# Nanobody design against the Rho inhibitor YaeO

The starting design was a nanobody modelled against YaeO, the Rho-specific inhibitor of transcription termination, from Planctobacterium marinum.

Target sequence: MLSCDLHDYLEIICMFHYEVSITLKNDTDIDGKALDVGLNAERQEVLTLESKSGIEAVLVEQIKLIEVLTPGARFKQVSLV

Starting nanobody: QVQLVESGGGLVQPGGSLRLSCAASGFGDRLLIMYWVRQAPGKGPEWLSHMAVEPGRTKYTDSVKGRFTISRDNAKNTLYLQMNSLKPDDTAVYYCVALVFDGDLRRYWGQGTQVTVSS

Modelled complex:
Amino acid sequence: MLSCDLHDYLEIICMFHYEVSITLKNDTDIDGKALDVGLNAERQEVLTLESKSGIEAVLVEQIKLIEVLTPGARFKQVSLV
Amino acid sequence: QVQLVESGGGLVQPGGSLRLSCAASGFGDRLLIMYWVRQAPGKGPEWLSHMAVEPGRTKYTDSVKGRFTISRDNAKNTLYLQMNSLKPDDTAVYYCVALVFDGDLRRYWGQGTQVTVSS
């Protein structure tokens, strides 16, 4: 379950369309521009991003780390574990 | 030293319009996102809309989308909520909220302004 502070970080990342590198719990990476965070039909929190292969949806519960790549961003990373 | 001051509330007939203002001071470049939140009698707070201060992106809850418009005057550091097609269900205290980052996240709340929609 995502804390209020962690959700606020995700909202900032999406509202500013930060470029990010997402590390999943299985240690794979997904890079892209964060677009939106919200709930799917199963009420799971989903982060939507624009990657090289198009629009991707990532379950927030599967994310271990988000690194912010955008120059001048107010913070550099968010740990979800 | 930081301050949020709402104004523009009042009594209005159904179908009418109001514009709320929220003057922000003392935040400097720490300010990230500004919100409008309302609380009707006997209900919990409802987030209505918010706006990133740069690059000005906005988001709305479904119940107000198309009727309410959030905007900001950067020179005056003032957030606005234009409310059109008002309904009795829009009756509430409306709050301005600022999300700030200065090493940690922090929220600041205004004192609220009453909006009453009634015949």

Residues are numbered sequentially along each chain, without an antibody numbering scheme. The nanobody sat across a helical face of the target. Leu32 and Ile33 of CDR1, with Ala52 and Pro55 of CDR2, covered a hydrophobic patch formed by target Ile12, Met15 and Phe16. CDR3 lay along target Asp8 and Tyr9 and reached Arg74 and Phe75. Binder His50, Lys59 and Arg107 met the target's acidic side chains.

All structures and binding effects here are a prediction model's estimates, and none was measured. Each design was compared with the parent sequence, meaning the best one found up to that point.

1. Leu32Gln, in CDR1, made predicted binding much weaker. The leucine had nestled against target Ile12, Phe16 and Arg74, whereas the glutamine variant could not be placed reliably. A polar amide was probably a poor partner for this largely greasy surface.

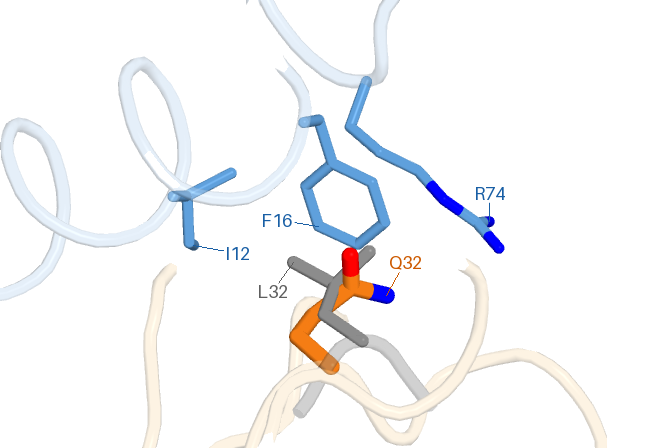
Leu32Gln beside target Ile12, Phe16 and Arg74, with the old side chain gray, the new one orange and target residues blue. Throughout, dashed lines are the polar contacts of just the one model drawn; a bond that most other predictions lack is treated as absent in the text.

2. Leu32Tyr was also predicted to bind far more weakly, and no trustworthy binding mode emerged. Tyrosine offers plenty of nonpolar surface, but its rigid ring and hydroxyl may not have fitted where the compact leucine had.

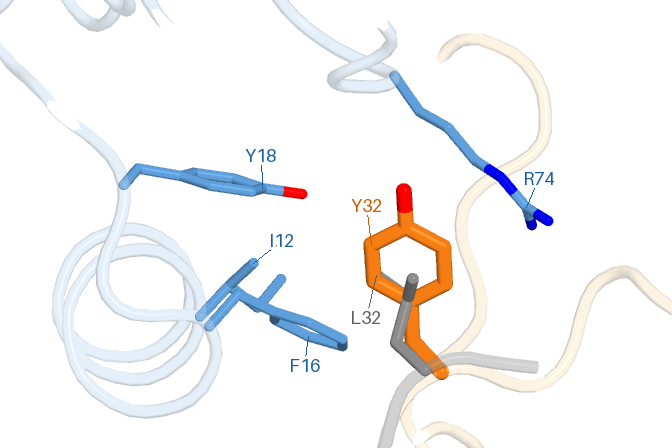
Leu32Tyr with target Ile12, Phe16, Tyr18 and Arg74.

3. His50Met, Phe101Gln and Arg107Tyr together left predicted affinity about the same. Met50 lacked the histidine's hydrogen bond to target Glu11, which bonded to binder Tyr35 instead and lost its salt bridge with binder Lys59. Gln101 only grazed target Tyr9, Arg74 and Phe75, where the phenylalanine had rested. Tyr107 replaced a salt bridge to target Asp8 with a hydrogen bond and packing. Gains and losses may have cancelled, and the parent sequence stayed.

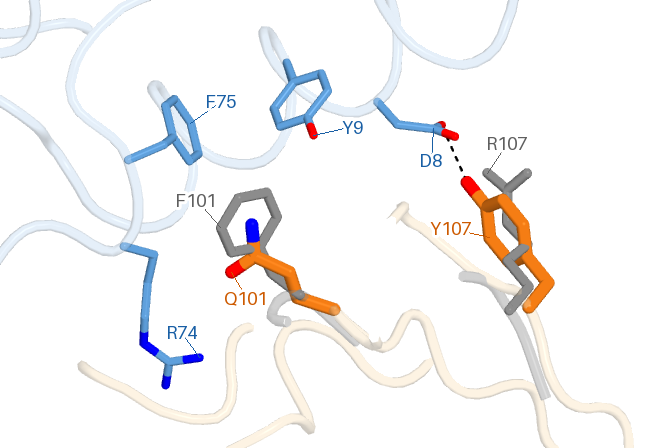
Phe101Gln and Arg107Tyr near target Asp8, Tyr9, Arg74 and Phe75.

4. Asp29Trp, Arg57Phe and Leu99Phe, one in each CDR, were expected to reduce affinity sharply. In the parent sequence, the Asp29 backbone had bonded to target Arg74, Arg57 to target His17 and the Met15 backbone, and Leu99 had touched target Asp8 and Ile12. The variant had no dependable pose. Its new rings may have crowded the interface, but no single one could be blamed.

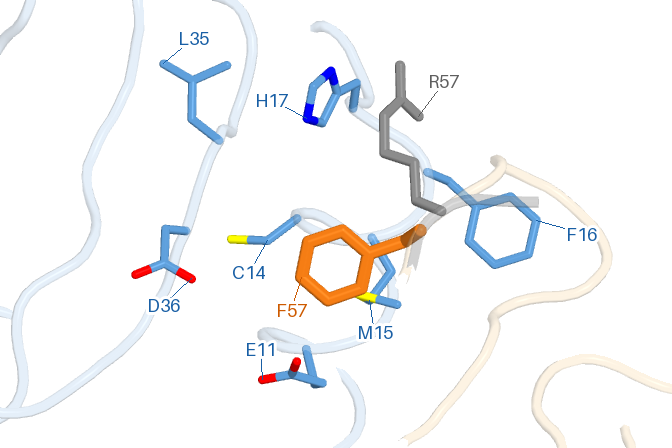
Arg57Phe overlaid on the parent pose, near target Met15, Phe16 and His17.

5. With Met51Arg, in CDR2, predicted affinity was far lower. The methionine had only brushed target Met15, so lost contacts did not explain why the complex became uncertain. This position often faces a nanobody's core, where a charge could disturb the loop's support.

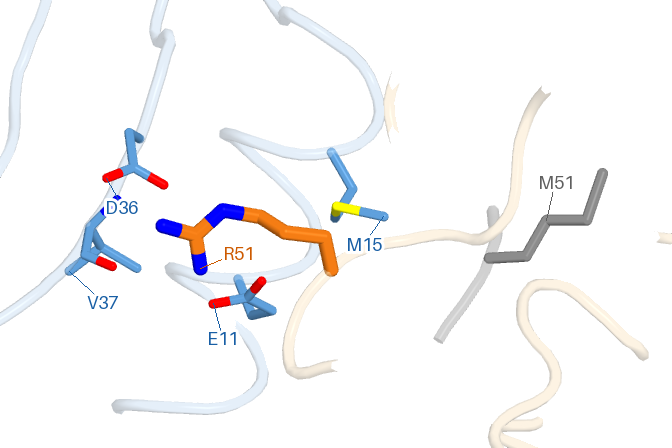
Met51Arg overlaid on the parent pose, near target Glu11, Met15, Asp36 and Val37.

6. The combination of Arg30Ser, Leu32Phe and Pro55Phe was far inferior by the score and gave no convincing complex. Arg30 had hardly touched target Arg74, but Leu32 and Pro55 had both leaned on target Phe16. Enlarging both may have overfilled that space, although the mutations were not separated here.

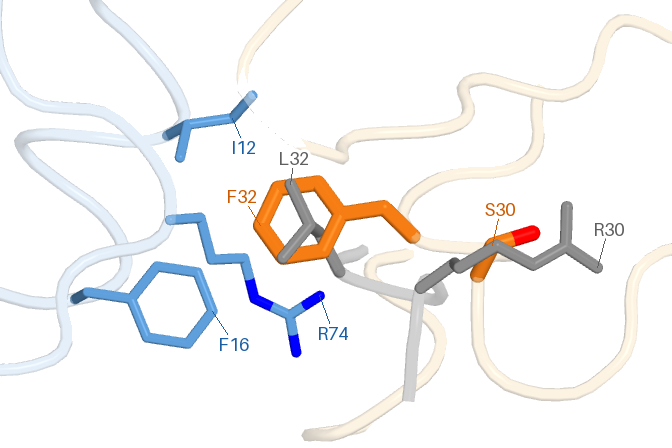
Leu32Phe and Arg30Ser near target Ile12, Phe16 and Arg74.

7. Leu31Ile, Pro55Asn and Arg107Lys left predicted binding essentially unchanged. Ile31 made no lasting contact, and Asn55 traded the proline's packing on target Phe16 for a hydrogen bond to the Met15 backbone. Lys107 kept the salt bridge to target Asp8 and also reached Leu2 and Cys4. Binder Glu54 paired with target Arg74, while binder Phe101 left Tyr9. The extra contacts brought no net benefit, and the design was set aside.

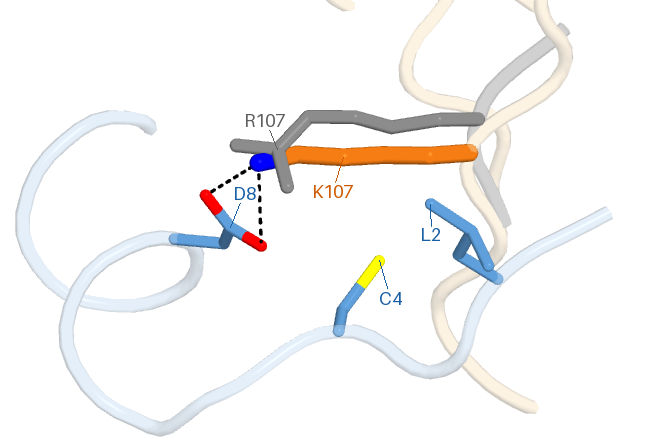
Arg107Lys with target Leu2, Cys4 and Asp8.

8. Arg107Lys alone, in CDR3, was predicted to bind more tightly. Both side chains formed a salt bridge with target Asp8, so the contacts did not reveal why. Lysine's smaller charged group may simply have been easier to accommodate. This design became the parent sequence.

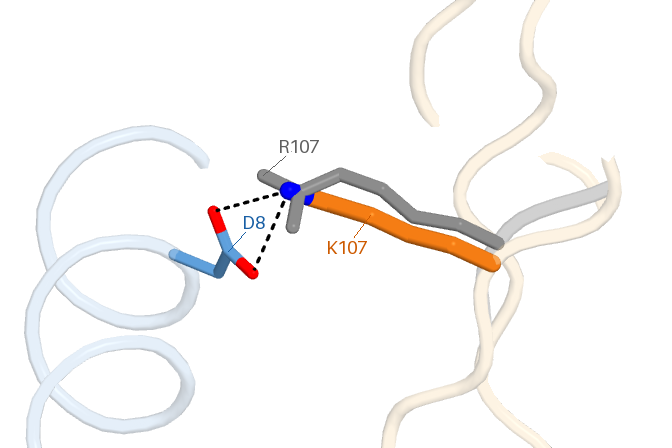
Arg107Lys opposite target Asp8.

9. Leu32Glu, Ala52Gly and Pro55Asn gave weaker predicted binding. Glu32 formed a salt bridge with target Arg74 and still touched Ile12, but no longer Phe16. Gly52 gave up most of the alanine's contact with target Met15 and Phe16, while Asn55 stayed against Phe16 and bonded to the Met15 backbone. Binder Lys59 also lost target Glu11, and binder Phe101 lost Tyr9. The new polar bonds apparently could not repay these losses.

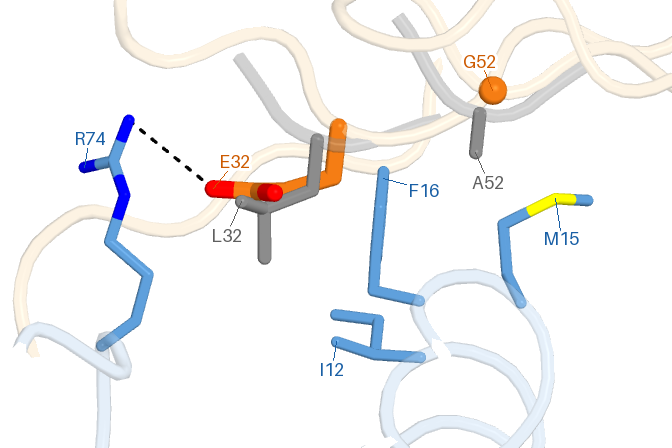
Leu32Glu and Ala52Gly with target Ile12, Met15, Phe16 and Arg74.

10. Predicted affinity was much lower with Ile33Glu, His50Asn and Glu54Arg. Ile33 had lain against target Glu11, Ile12 and Met15, His50 had bonded to Glu11, and Glu54 had only skimmed Phe16. The variant did not dock convincingly. A carboxylate at position 33, between hydrophobic residues and another acid, was a plausible cause, though it was not tested alone.

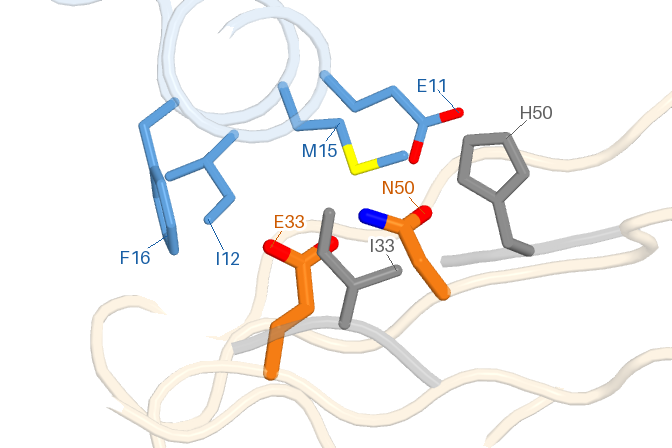
Ile33Glu and His50Asn near target Glu11, Ile12, Met15 and Phe16.

11. His50Ala, in CDR2, was expected to enhance affinity. The histidine's hydrogen bond to target Glu11 disappeared, as did much of its contact with Met15. However, binder Tyr35 now lay against Glu11 and hydrogen-bonded to it, a bond also seen with Met50 in design 3. Removing the histidine probably opened the way for a better-placed partner. The parent sequence now carried Ala50 and Lys107.

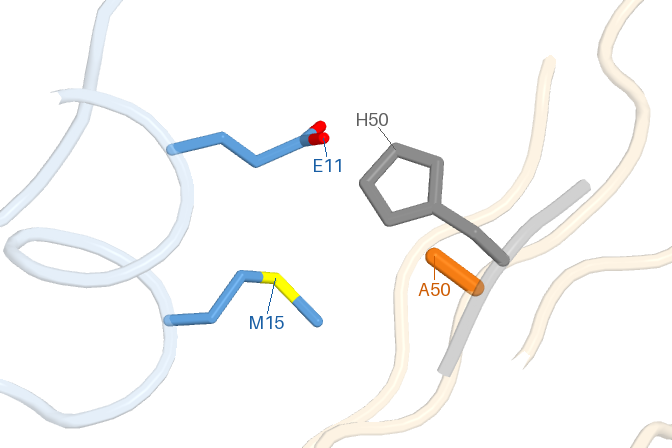
His50Ala beside target Glu11 and Met15.

12. Glu54Gly, Arg57Asn and Leu105Ile together made predicted binding stronger. Gly54 removed a side chain that had contributed little contact. Asn57 lost the arginine's hydrogen bond to target His17 but stayed against Met15 and His17, bonding to Met15 backbone to backbone. Ile105 covered target Asp8, Tyr9 and Ile12, as the leucine had. Binder Lys59 regained a bond to the target Val37 backbone, while binder Pro55 left Phe16. CDR2 may have settled more comfortably, but the credit could not be divided. All three mutations were carried forward.

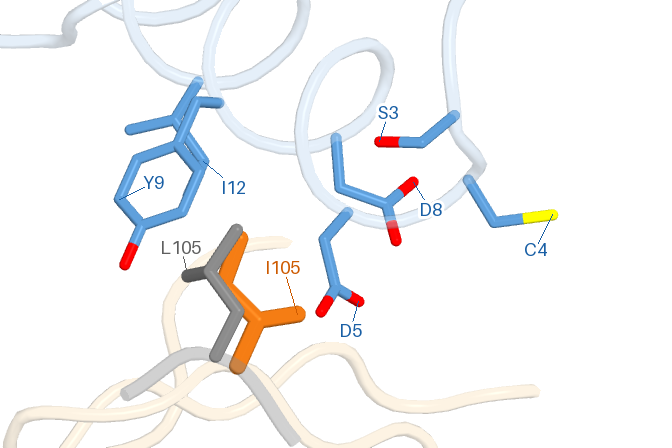
Leu105Ile near target Asp8, Tyr9 and Ile12.

13. Leu32Phe, on its own, was predicted to bind more weakly. The ring touched the same target residues as the leucine, Ile12, Phe16 and Arg74, so the contacts alone did not explain the drop. Alongside the glutamine, tyrosine and glutamate variants, this suggested that the site favored leucine's size and shape as well as its hydrophobicity.

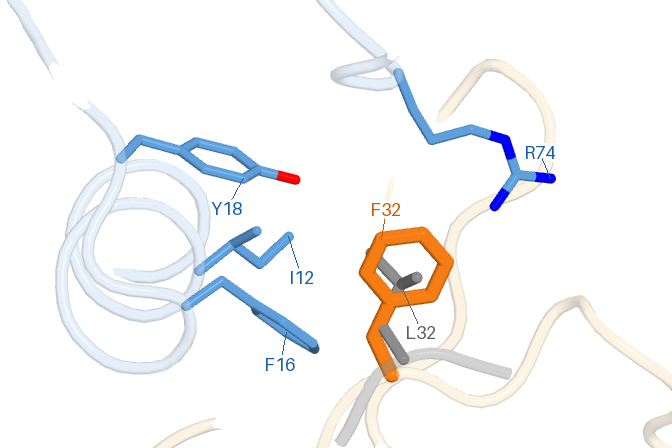
Leu32Phe with target Ile12, Phe16, Tyr18 and Arg74.

14. Leu32Phe combined with Ile33Val and Val53Ile was much inferior by the score, with no reliable placement on the target. Valine shortened a side chain that had covered target Glu11, Ile12 and Met15, while Val53 had scarcely reached Phe16. The loss exceeded that of Leu32Phe alone, so one or both added mutations probably contributed.

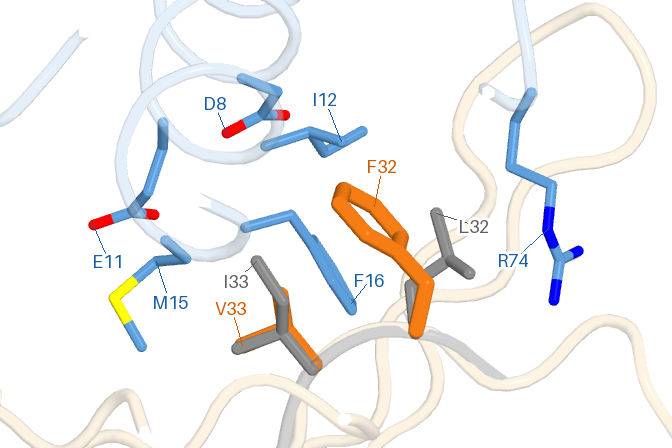
Ile33Val and Leu32Phe overlaid on the parent pose, near target Glu11, Ile12, Met15 and Phe16.

15. Lys107Arg, restoring the original residue, lowered predicted affinity. The salt bridge to target Asp8 survived, though binder Lys59 lost its bond to the target Val37 backbone. The mechanism was unclear, but the preference for lysine agreed with design 8 in a different background.

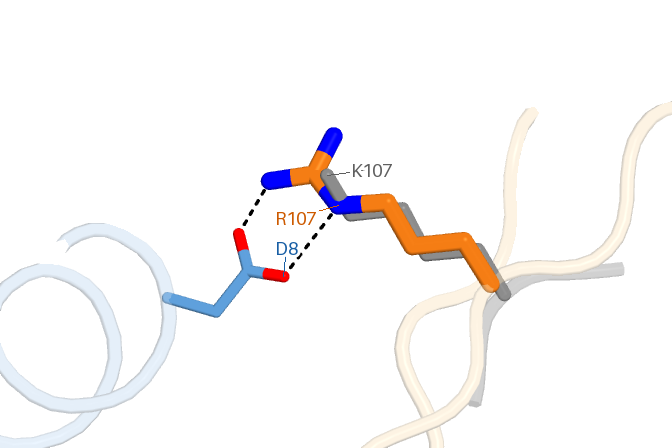
Lys107Arg opposite target Asp8.

16. Tyr35Arg, in CDR1, was expected to reduce affinity. Arginine formed salt bridges with target Asp8 and Glu11, replacing the tyrosine's hydrogen bond and packing at Glu11. Meanwhile, binder Asn57 lost its packing against target Met15 and His17, and binder Pro55 returned to Phe16. The cost of burying a charge, or the shift in CDR2, may have outweighed the electrostatic gain.

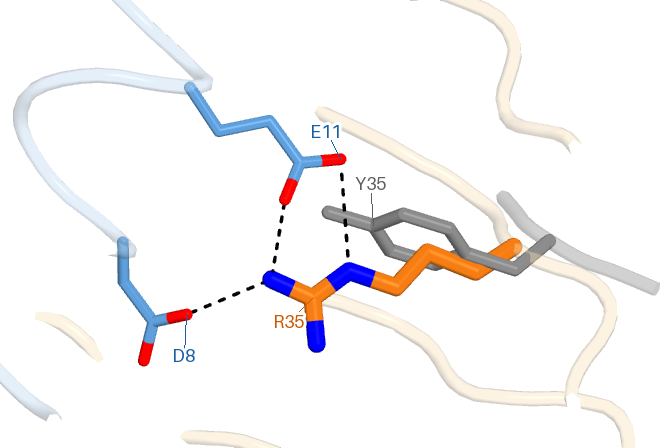
Tyr35Arg with target Asp8 and Glu11.

17. For Met51Gln, Ala52Tyr and Gly103Leu, predicted binding was far weaker, and the pose was uncertain. Met51 and Gly103 had only lightly touched target Met15 and Tyr9, respectively, whereas Ala52 had sat against Met15 and Phe16. A tyrosine probably lacked room there, although the other mutations could also have distorted their loops.

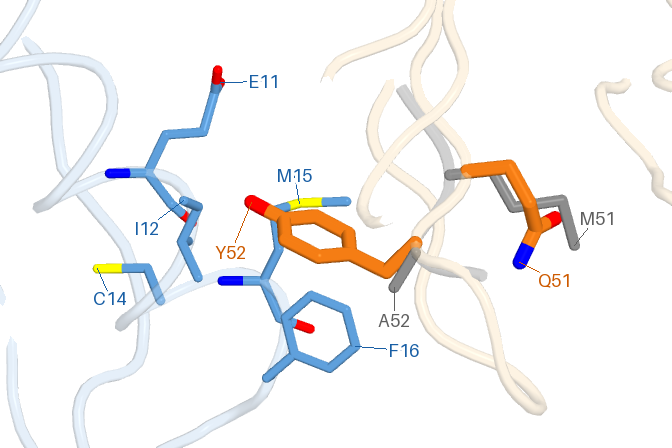
Ala52Tyr and Met51Gln overlaid on the parent pose, near target Ile12, Met15 and Phe16.

18. Lys59Asn, in CDR2, left predicted affinity roughly level. The lysine had formed salt bridges with target Glu11 and Asp36, bonded to the Val37 backbone and touched Met15. Asparagine kept only faint contact with Glu11 and Met15, and binder Asn57 and Pro55 shifted as in design 16. The lysine's bonds may have been worth little more than the water they displaced. The parent sequence was retained.

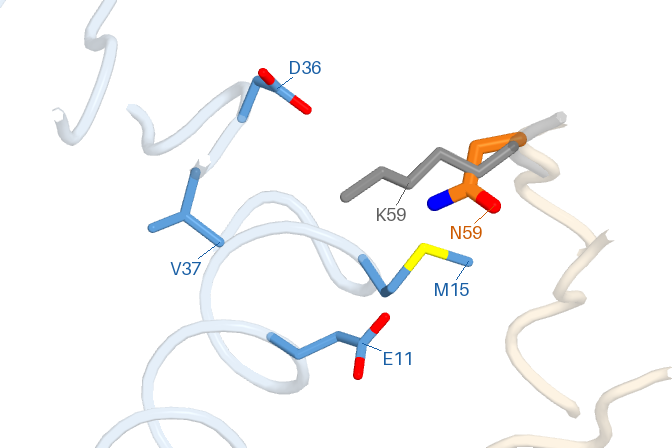
Lys59Asn near target Glu11, Met15, Asp36 and Val37.

The best design overall was design 12, carrying His50Ala, Glu54Gly, Arg57Asn, Leu105Ile and Arg107Lys. It was predicted to bind far more tightly than the start, with moderate confidence in the modelled interface.

Final nanobody: QVQLVESGGGLVQPGGSLRLSCAASGFGDRLLIMYWVRQAPGKGPEWLSAMAVGPGNTKYTDSVKGRFTISRDNAKNTLYLQMNSLKPDDTAVYYCVALVFDGDIRKYWGQGTQVTVSS

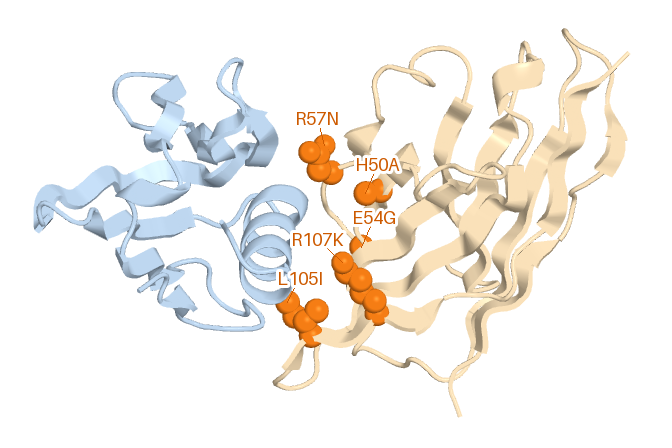
The whole final complex, with the target pale blue, the nanobody pale orange and side chains that differ from the start as orange spheres.

The predictions favored a binder that covered target Ile12, Met15 and Phe16 with modestly sized nonpolar side chains: leucine at 32, isoleucine at 33 and alanine at 52. Position 32 had the clearest evidence, since every design that replaced its leucine was predicted to bind more weakly. Binder Leu99, Phe101 and Ile105 extended the cover toward target Asp8, Tyr9 and Phe75, and Asn57 lay against Met15 and His17, though none was tested alone.

Among the target's acids, the predictions favored meeting Asp8 with lysine at binder position 107, and Glu11 with tyrosine at 35 beside a small residue at 50. Binder Lys59 made attractive contacts but appeared replaceable. The changes to avoid were aromatic bulk or polar groups against the hydrophobic patch, a charge at position 51, and arginine at 35, whose added salt bridges came with lower predicted affinity.